# A nanobody against a YCII-related domain

A tyrosine on a strand of the target, a YCII-related domain-containing protein from Actinomycetes, offers its backbone for hydrogen bonding beside a patch of hydrophobic helical residues. Nothing here has been tested at the bench: all structures and effects on binding are model predictions.

Target sequence: MTAPSLPHNDTVFVLTVTYNAPLKRVDELLQAHRDWLDSHFSSGLFLASGPRVPRTGGVILARAADRADVEALILTDPFVLGGVAYYDIVQFHPTRGPFAEPLVTGATVEQA

Starting nanobody: EVQLVESGGGLVQAGGSLRLSCVASGITLSGRLLAWYRQPPGNERDWVATIVRSSTYYADSVKGRFTVSRDNAKNTLYLQMNSLEPEDTATYYCWDYKEPIWGQGTLVTVSS

Predicted complex (target, then binder):
Amino acid sequence: MTAPSLPHNDTVFVLTVTYNAPLKRVDELLQAHRDWLDSHFSSGLFLASGPRVPRTGGVILARAADRADVEALILTDPFVLGGVAYYDIVQFHPTRGPFAEPLVTGATVEQA
Amino acid sequence: EVQLVESGGGLVQAGGSLRLSCVASGITLSGRLLAWYRQPPGNERDWVATIVRSSTYYADSVKGRFTVSRDNAKNTLYLQMNSLEPEDTATYYCWDYKEPIWGQGTLVTVSS
């Protein structure tokens, strides 16, 4: 059963992951990190992710109602727990562009 | 002002033990993700241990020998280091994820 659409008041979070360890150490935790990502893709919380260019970290796009829940969630990432990465969080409401509505599932953008 | 101050470093024979302390001021350590890192002479800073709430995580190189703990009443993070080896020689730093902030470091030298 697929997860239902998120509520109208959700916002989008750009989660920037920065490595603070050599790539060898990062690679040792990579499978655990991917398993963690997969569970949150399955729940619908994470929309997309990928490595940064150059490979200095990664980016995750998430959709959630509460910033505090996202802040708590990133502390469960094996990269953070194992001391190889940290996050910066940007929260925004997508209002313009062809992906603004799809990024906010089930939302209807009304013009004021 | 927010500060982390490490202490307890020194010269110790291989096989010996040391307990490092990290006293915080300007923040309360309770509930935070805290970590110990170390920087061997001429090398990059490397992760040692993480504590968040009641959970602890260790680098493979120190598992079974080192124990991280926190005393909330004293606002202090500890690292108990047993069975020390010459390869443990480094400056040890405590780190608070949330600020973020590093301590100034305390030198541990393990002689053979």

Numbering runs sequentially along each chain, without an antibody scheme.

That tyrosine is Tyr87, and the nanobody's Tyr97, in CDR3, hydrogen-bonds to it. Nearby, the target's Leu75 meets binder Leu33 in CDR1, and its Leu81 meets Thr50 and Tyr57 in CDR2. From the framework, Tyr37 hydrogen-bonds to the backbone of target Gly83, Trp47 covers Gly82 and Gly83, and Asp46 forms a salt bridge with Arg25.

Each variant is made from the best design so far, the incumbent, and compared with it. All mutations are in the nanobody.

## CDR2 and CDR3 at the hydrophobic patch

We begin with Val52Pro + Tyr97Ala. Val52, in CDR2, grazes the target's Leu81, while Tyr97 packs against Leu75, Val80 and Tyr86 besides bonding to Tyr87. The variant scores far below the incumbent, and no reliable pose emerges. Losing the aromatic ring could explain this, but so could a proline distorting CDR2.

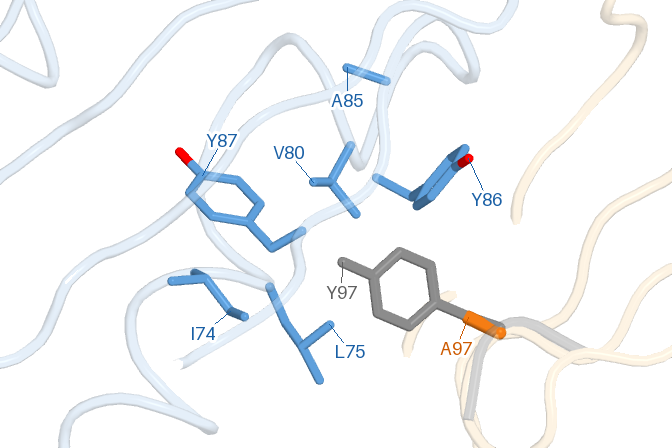
Tyr97Ala, overlaid on the earlier pose near Leu75, Val80, Tyr86 and Tyr87, with the old side chain gray, the new one orange and target residues blue. These views use one predicted model apiece and draw its polar contacts as dashes; the text follows the consensus of the predictions, so the two can differ.

Thr50Val + Tyr57Val changes two residues that rest on the target's Leu81, with Thr50 also hydrogen-bonding to its backbone. The result is a predicted loss. The pose shifts, both valines lie against Leu75, and the Asp46 salt bridge and Trp47 packing disappear. Binder Leu33 gains Val80 and Tyr86, and Tyr37 bonds to the Leu81 backbone, apparently without compensating. Removing a hydroxyl and a ring together may loosen the hold on Leu81.

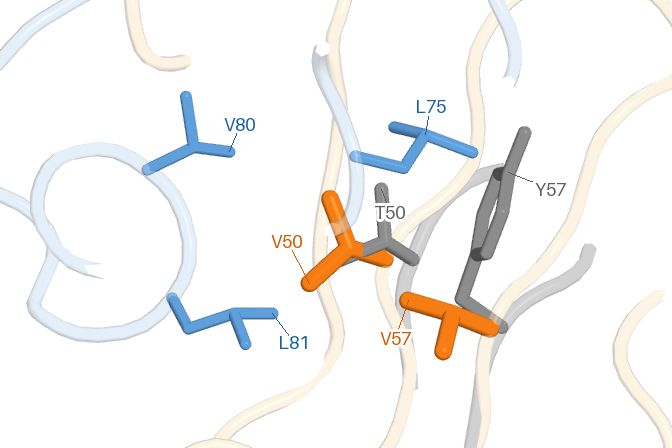
Thr50Val + Tyr57Val near Leu75, Val80 and Leu81, with the old binder overlaid on the new pose.

Tyr57Trp enlarges the ring lying on the target's Leu81. Alone, it brings a large predicted loss and leaves the complex without a dependable pose. The broader indole may fit poorly where tyrosine sits, so being aromatic is evidently not enough.

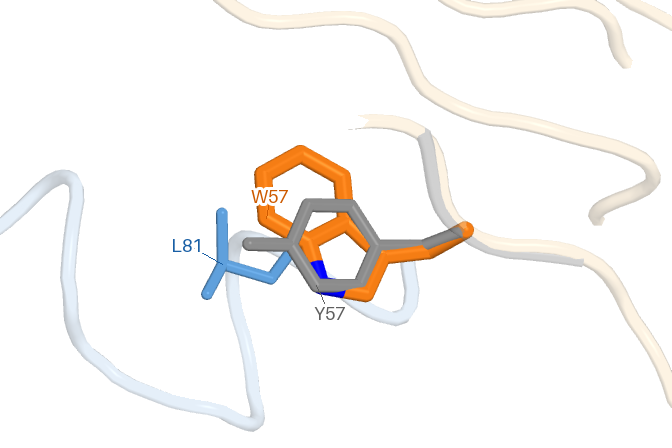
Tyr57Trp beside Leu81, overlaid on the earlier pose.

Arg53Ser + Tyr97Glu pairs a CDR2 residue that has no steady target contact with the tyrosine reaching from Leu75 to Tyr87. It scores far below the incumbent, with no trustworthy placement. Charge against a hydrophobic patch is the likelier cause, though the mutations are not separated.

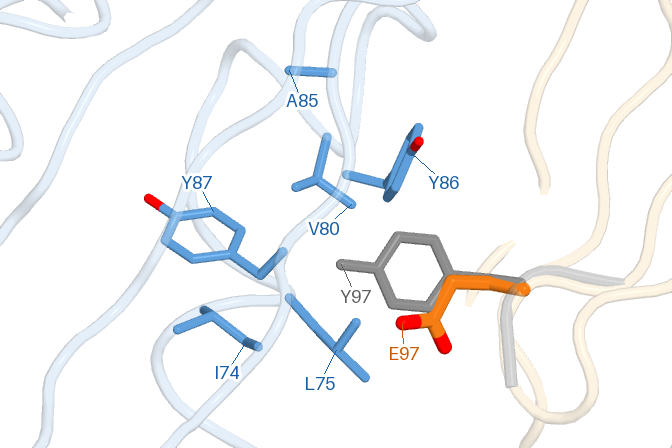
Tyr97Glu near Leu75, Val80, Tyr86 and Tyr87, overlaid on the earlier pose.

Val52Leu + Arg53Asp replaces the valine that brushes the target's Leu81 and its noncontacting neighbor. This variant scores above the incumbent, and both mutations carry forward. Leu52 packs against Leu75, plausibly because its longer side chain reaches hydrophobic surface that valine cannot. Asp53 makes no steady contact, and its share of the gain is unknown.

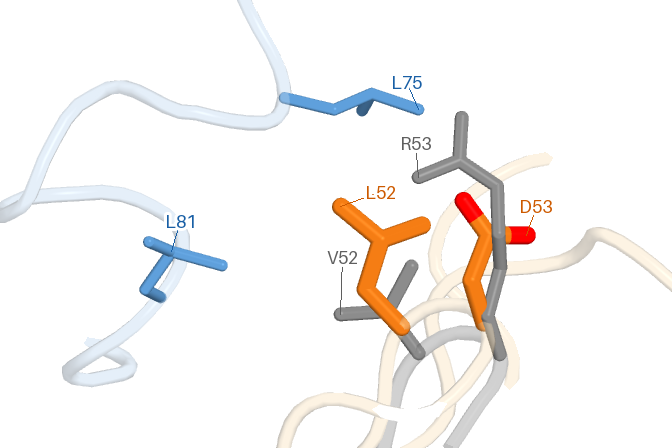
Val52Leu + Arg53Asp, shown with Leu75 and Leu81.

Tyr97Ile puts a branched hydrocarbon in place of the residue that packs on the target's Leu75, Val80 and Tyr86 and bonds to Tyr87. The predicted loss is large, and the model cannot settle on a pose. This single mutation suggests that hydrophobicity cannot replace tyrosine's flat ring, reach and hydroxyl.

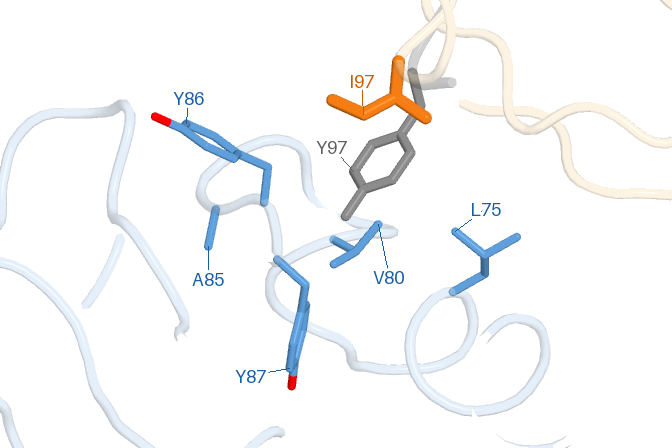
Tyr97Ile near Leu75, Val80, Tyr86 and Tyr87, overlaid on the earlier pose.

## Around the target's Leu75 and Leu81

Leu52Gln makes the side chain resting on Leu75 polar. It scores below the incumbent. Gln52 only skims Leu75 and Leu81, probably because an amide is better satisfied by water than by leucines.

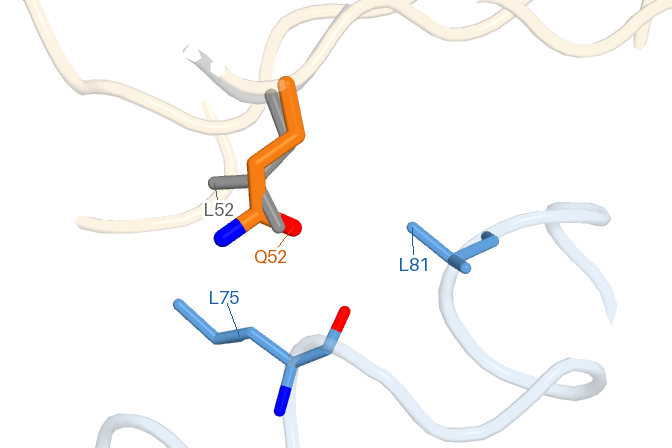
Leu52Gln, shown with Leu75 and Leu81.

Leu52Ile + Tyr97Gln alters two residues touching Leu75, the tyrosine also reaching Val80, Tyr86 and Tyr87. A large predicted loss follows. In a shifted pose both new residues pack on Leu75, but Gln97 retains none of the tyrosine's other contacts. That seems the main cost, although isoleucine is not tested alone.

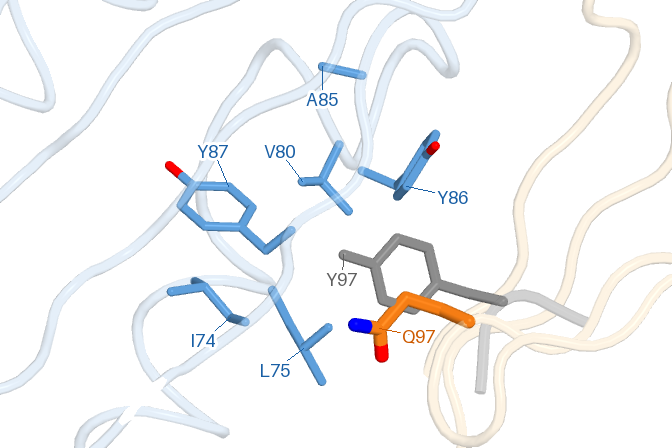
Tyr97Gln near Leu75, Val80, Tyr86 and Tyr87.

In Leu33Phe + Tyr57Leu, the original residues contact Leu75 and Leu81 respectively. The pair scores far below the incumbent. The nanobody docks differently, with Phe33 against the target's Ile74, Leu75, Val80, Tyr86 and Tyr87, and Leu57 against Leu75 and Thr76. Phe33 may compete for the surface Tyr97 uses, while position 57 lets go of Leu81. A residue can gain contacts in a design that is poorer overall.

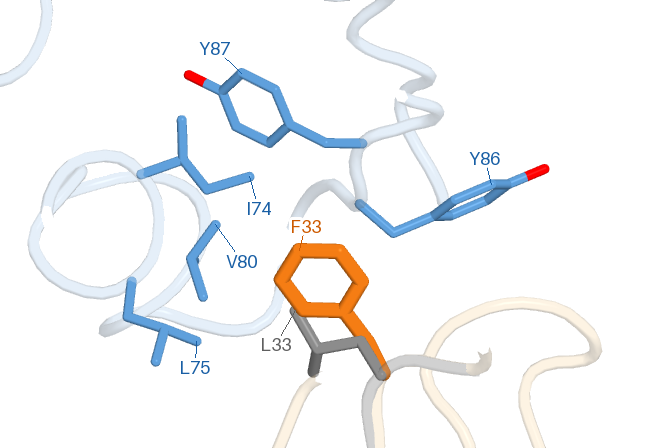
Leu33Phe near Ile74, Leu75, Val80, Tyr86 and Tyr87, with the old binder overlaid on the new pose.

Tyr57Thr + Tyr97Asp exchanges the ring on Leu81 and the ring spanning Leu75, Val80 and Tyr86 for short polar groups. The model predicts a large loss and finds no convincing pose. Either change could suffice, since both strip hydrophobic cover from the patch.

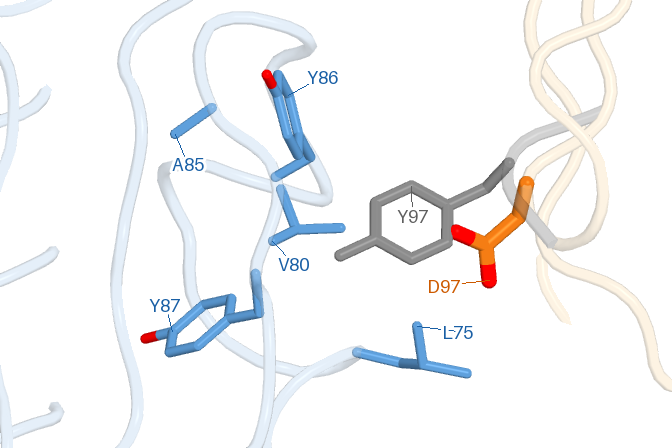
Tyr97Asp near Leu75, Val80, Tyr86 and Tyr87, overlaid on the earlier pose.

Thr50Trp + Leu52Arg replaces the threonine bonded to the Leu81 backbone and the leucine lying on Leu75. This scores far below the incumbent, and the placement is uncertain. Tryptophan may crowd a snug polar contact, and arginine would bring charge to a nonpolar surface; their separate effects are unknown.

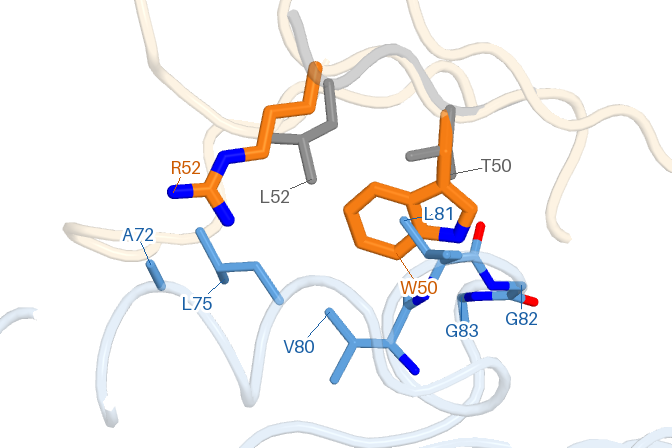
Thr50Trp + Leu52Arg near Leu75, Val80, Leu81 and Gly82, overlaid on the earlier pose.

Leu52Phe gives the residue on Leu75 an aromatic ring. It scores about level with the incumbent, so leucine stays. Phe52 packs on both Leu75 and Leu81, yet the added contact brings no clear advantage. This position seems to accept more than one sizable nonpolar shape.

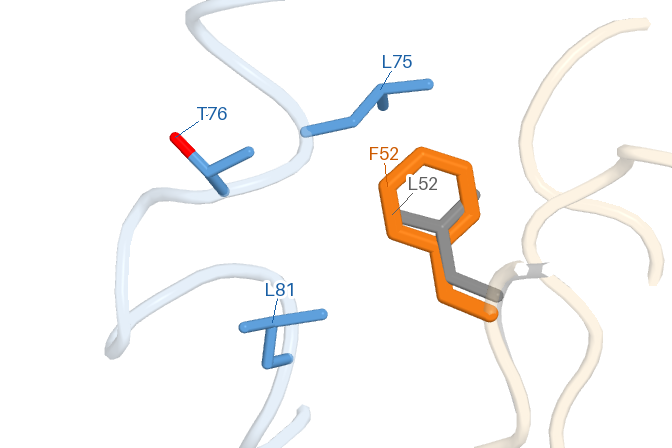
Leu52Phe, shown with Leu75, Thr76 and Leu81.

## CDR3 and the strand from Tyr86 to Asp88

Pro100Arg changes a CDR3 residue with no steady hold on the target. It yields a predicted gain and joins the incumbent. Arg100 packs on Tyr86, hydrogen-bonds to the Tyr87 backbone and forms a salt bridge with Asp88. Arginine likely suits this strand because its long stem can lie along a ring while its charged tip reaches a carboxylate.

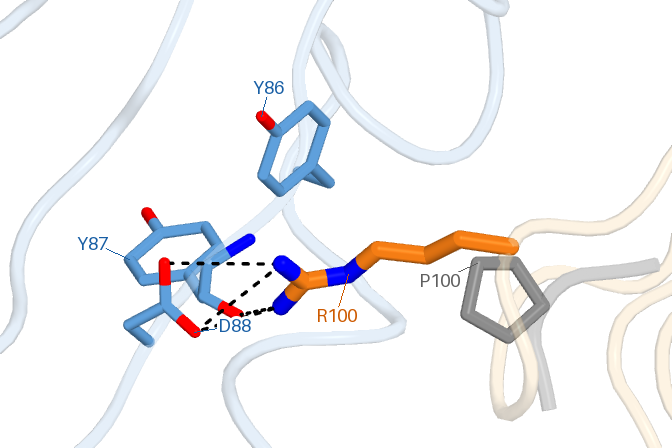
Pro100Arg beside Tyr86, Tyr87 and Asp88.

Tyr97Phe + Arg100His changes both residues that pack on the target's Tyr86 and bond to the Tyr87 backbone, the arginine also pairing with Asp88. The variant scores far below the incumbent. Phe97 keeps the packing and extends it to Ile74 and Tyr87, but loses the hydrogen bond. His100 retains the Tyr86 and Tyr87 contacts, with a hydrogen bond to Asp88 replacing the salt bridge. Binder Leu33 also gains Val80, and Trp95 gains Tyr86. The extra packing apparently cannot repay the missing hydroxyl, the missing charge, or both.

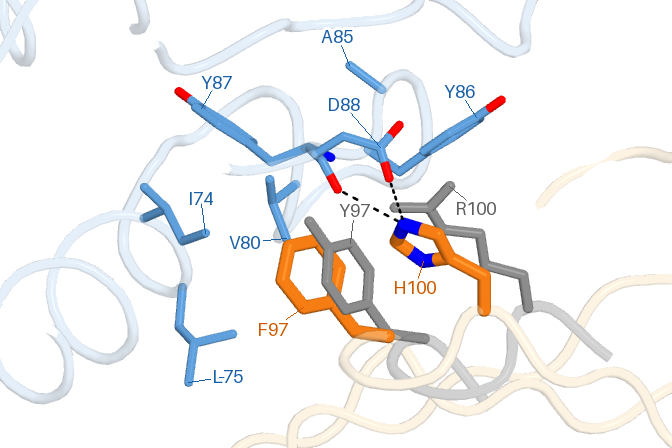
Tyr97Phe + Arg100His near Leu75, Val80, Tyr86, Tyr87 and Asp88.

Tyr97Lys substitutes a flexible, charged chain for the residue that covers the target's Leu75, Val80 and Tyr86 and bonds to Tyr87. Here the predicted loss is large, with no credible pose. Lysine can donate hydrogen bonds, but it lacks a ring, and its charge is probably costly to bury.

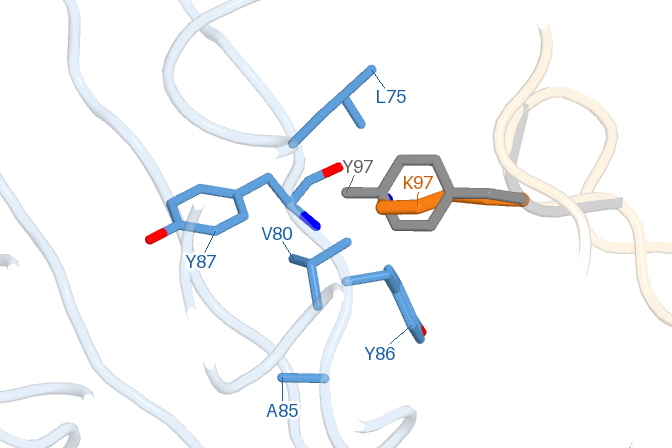
Tyr97Lys near Leu75, Val80, Tyr86 and Tyr87, overlaid on the earlier pose.

Trp95Met + Arg100Tyr alters a CDR3 tryptophan without steady target contact and the arginine engaging Tyr86, Tyr87 and Asp88. It scores far below the incumbent and cannot be placed with confidence. Lost contacts alone hardly explain this, since earlier designs dock with proline at 100. Trp95 may support the loop, or Tyr100 may fit badly.

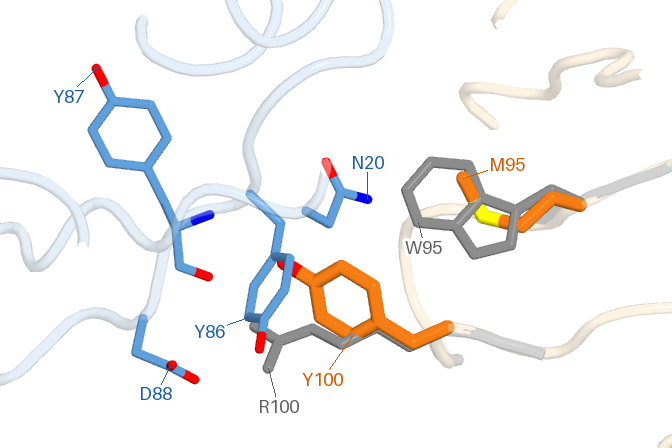
Trp95Met + Arg100Tyr near Asn20, Tyr86, Tyr87 and Asp88, overlaid on the earlier pose.

## The whole interface

The best design carries Val52Leu + Arg53Asp + Pro100Arg. It scores far above the start, and its predicted interface is confident.

Final nanobody: EVQLVESGGGLVQAGGSLRLSCVASGITLSGRLLAWYRQPPGNERDWVATILDSSTYYADSVKGRFTVSRDNAKNTLYLQMNSLEPEDTATYYCWDYKERIWGQGTLVTVSS

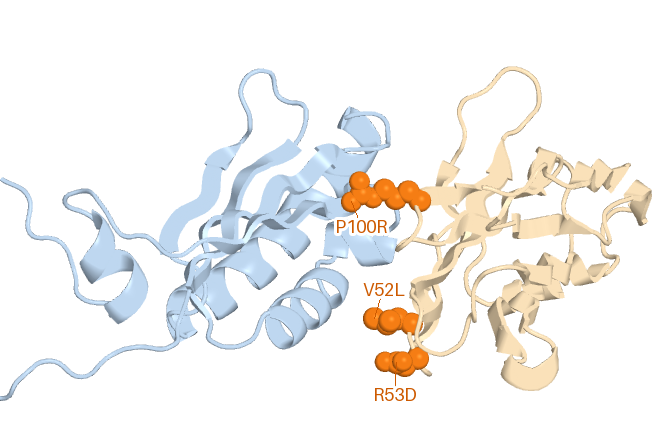
The final complex, with the target pale blue, the binder pale orange and the side chains that differ from the start as orange spheres.

The predictions favor tyrosine at binder position 97, covering the target's Leu75, Val80 and Tyr86 while bonding to the Tyr87 backbone. They favor arginine at 100, opposite Asp88, and a sizable nonpolar residue at 52, leucine or phenylalanine, on Leu75. At Leu81, they favor keeping the small hydrogen-bonding Thr50 and the ring of Tyr57. Leu33 and the framework's Tyr37, Asp46 and Trp47 complete the modelled interface, though none is varied alone.

The changes to avoid are replacing Tyr97, enlarging Tyr57 to tryptophan and putting polar or charged groups against the leucine patch. Extra bulk at 33 or 50 and removal of Trp95 also warrant caution, although each appears only alongside another mutation. On this target, the predictions favor added packing only when the existing pose and its polar contacts survive.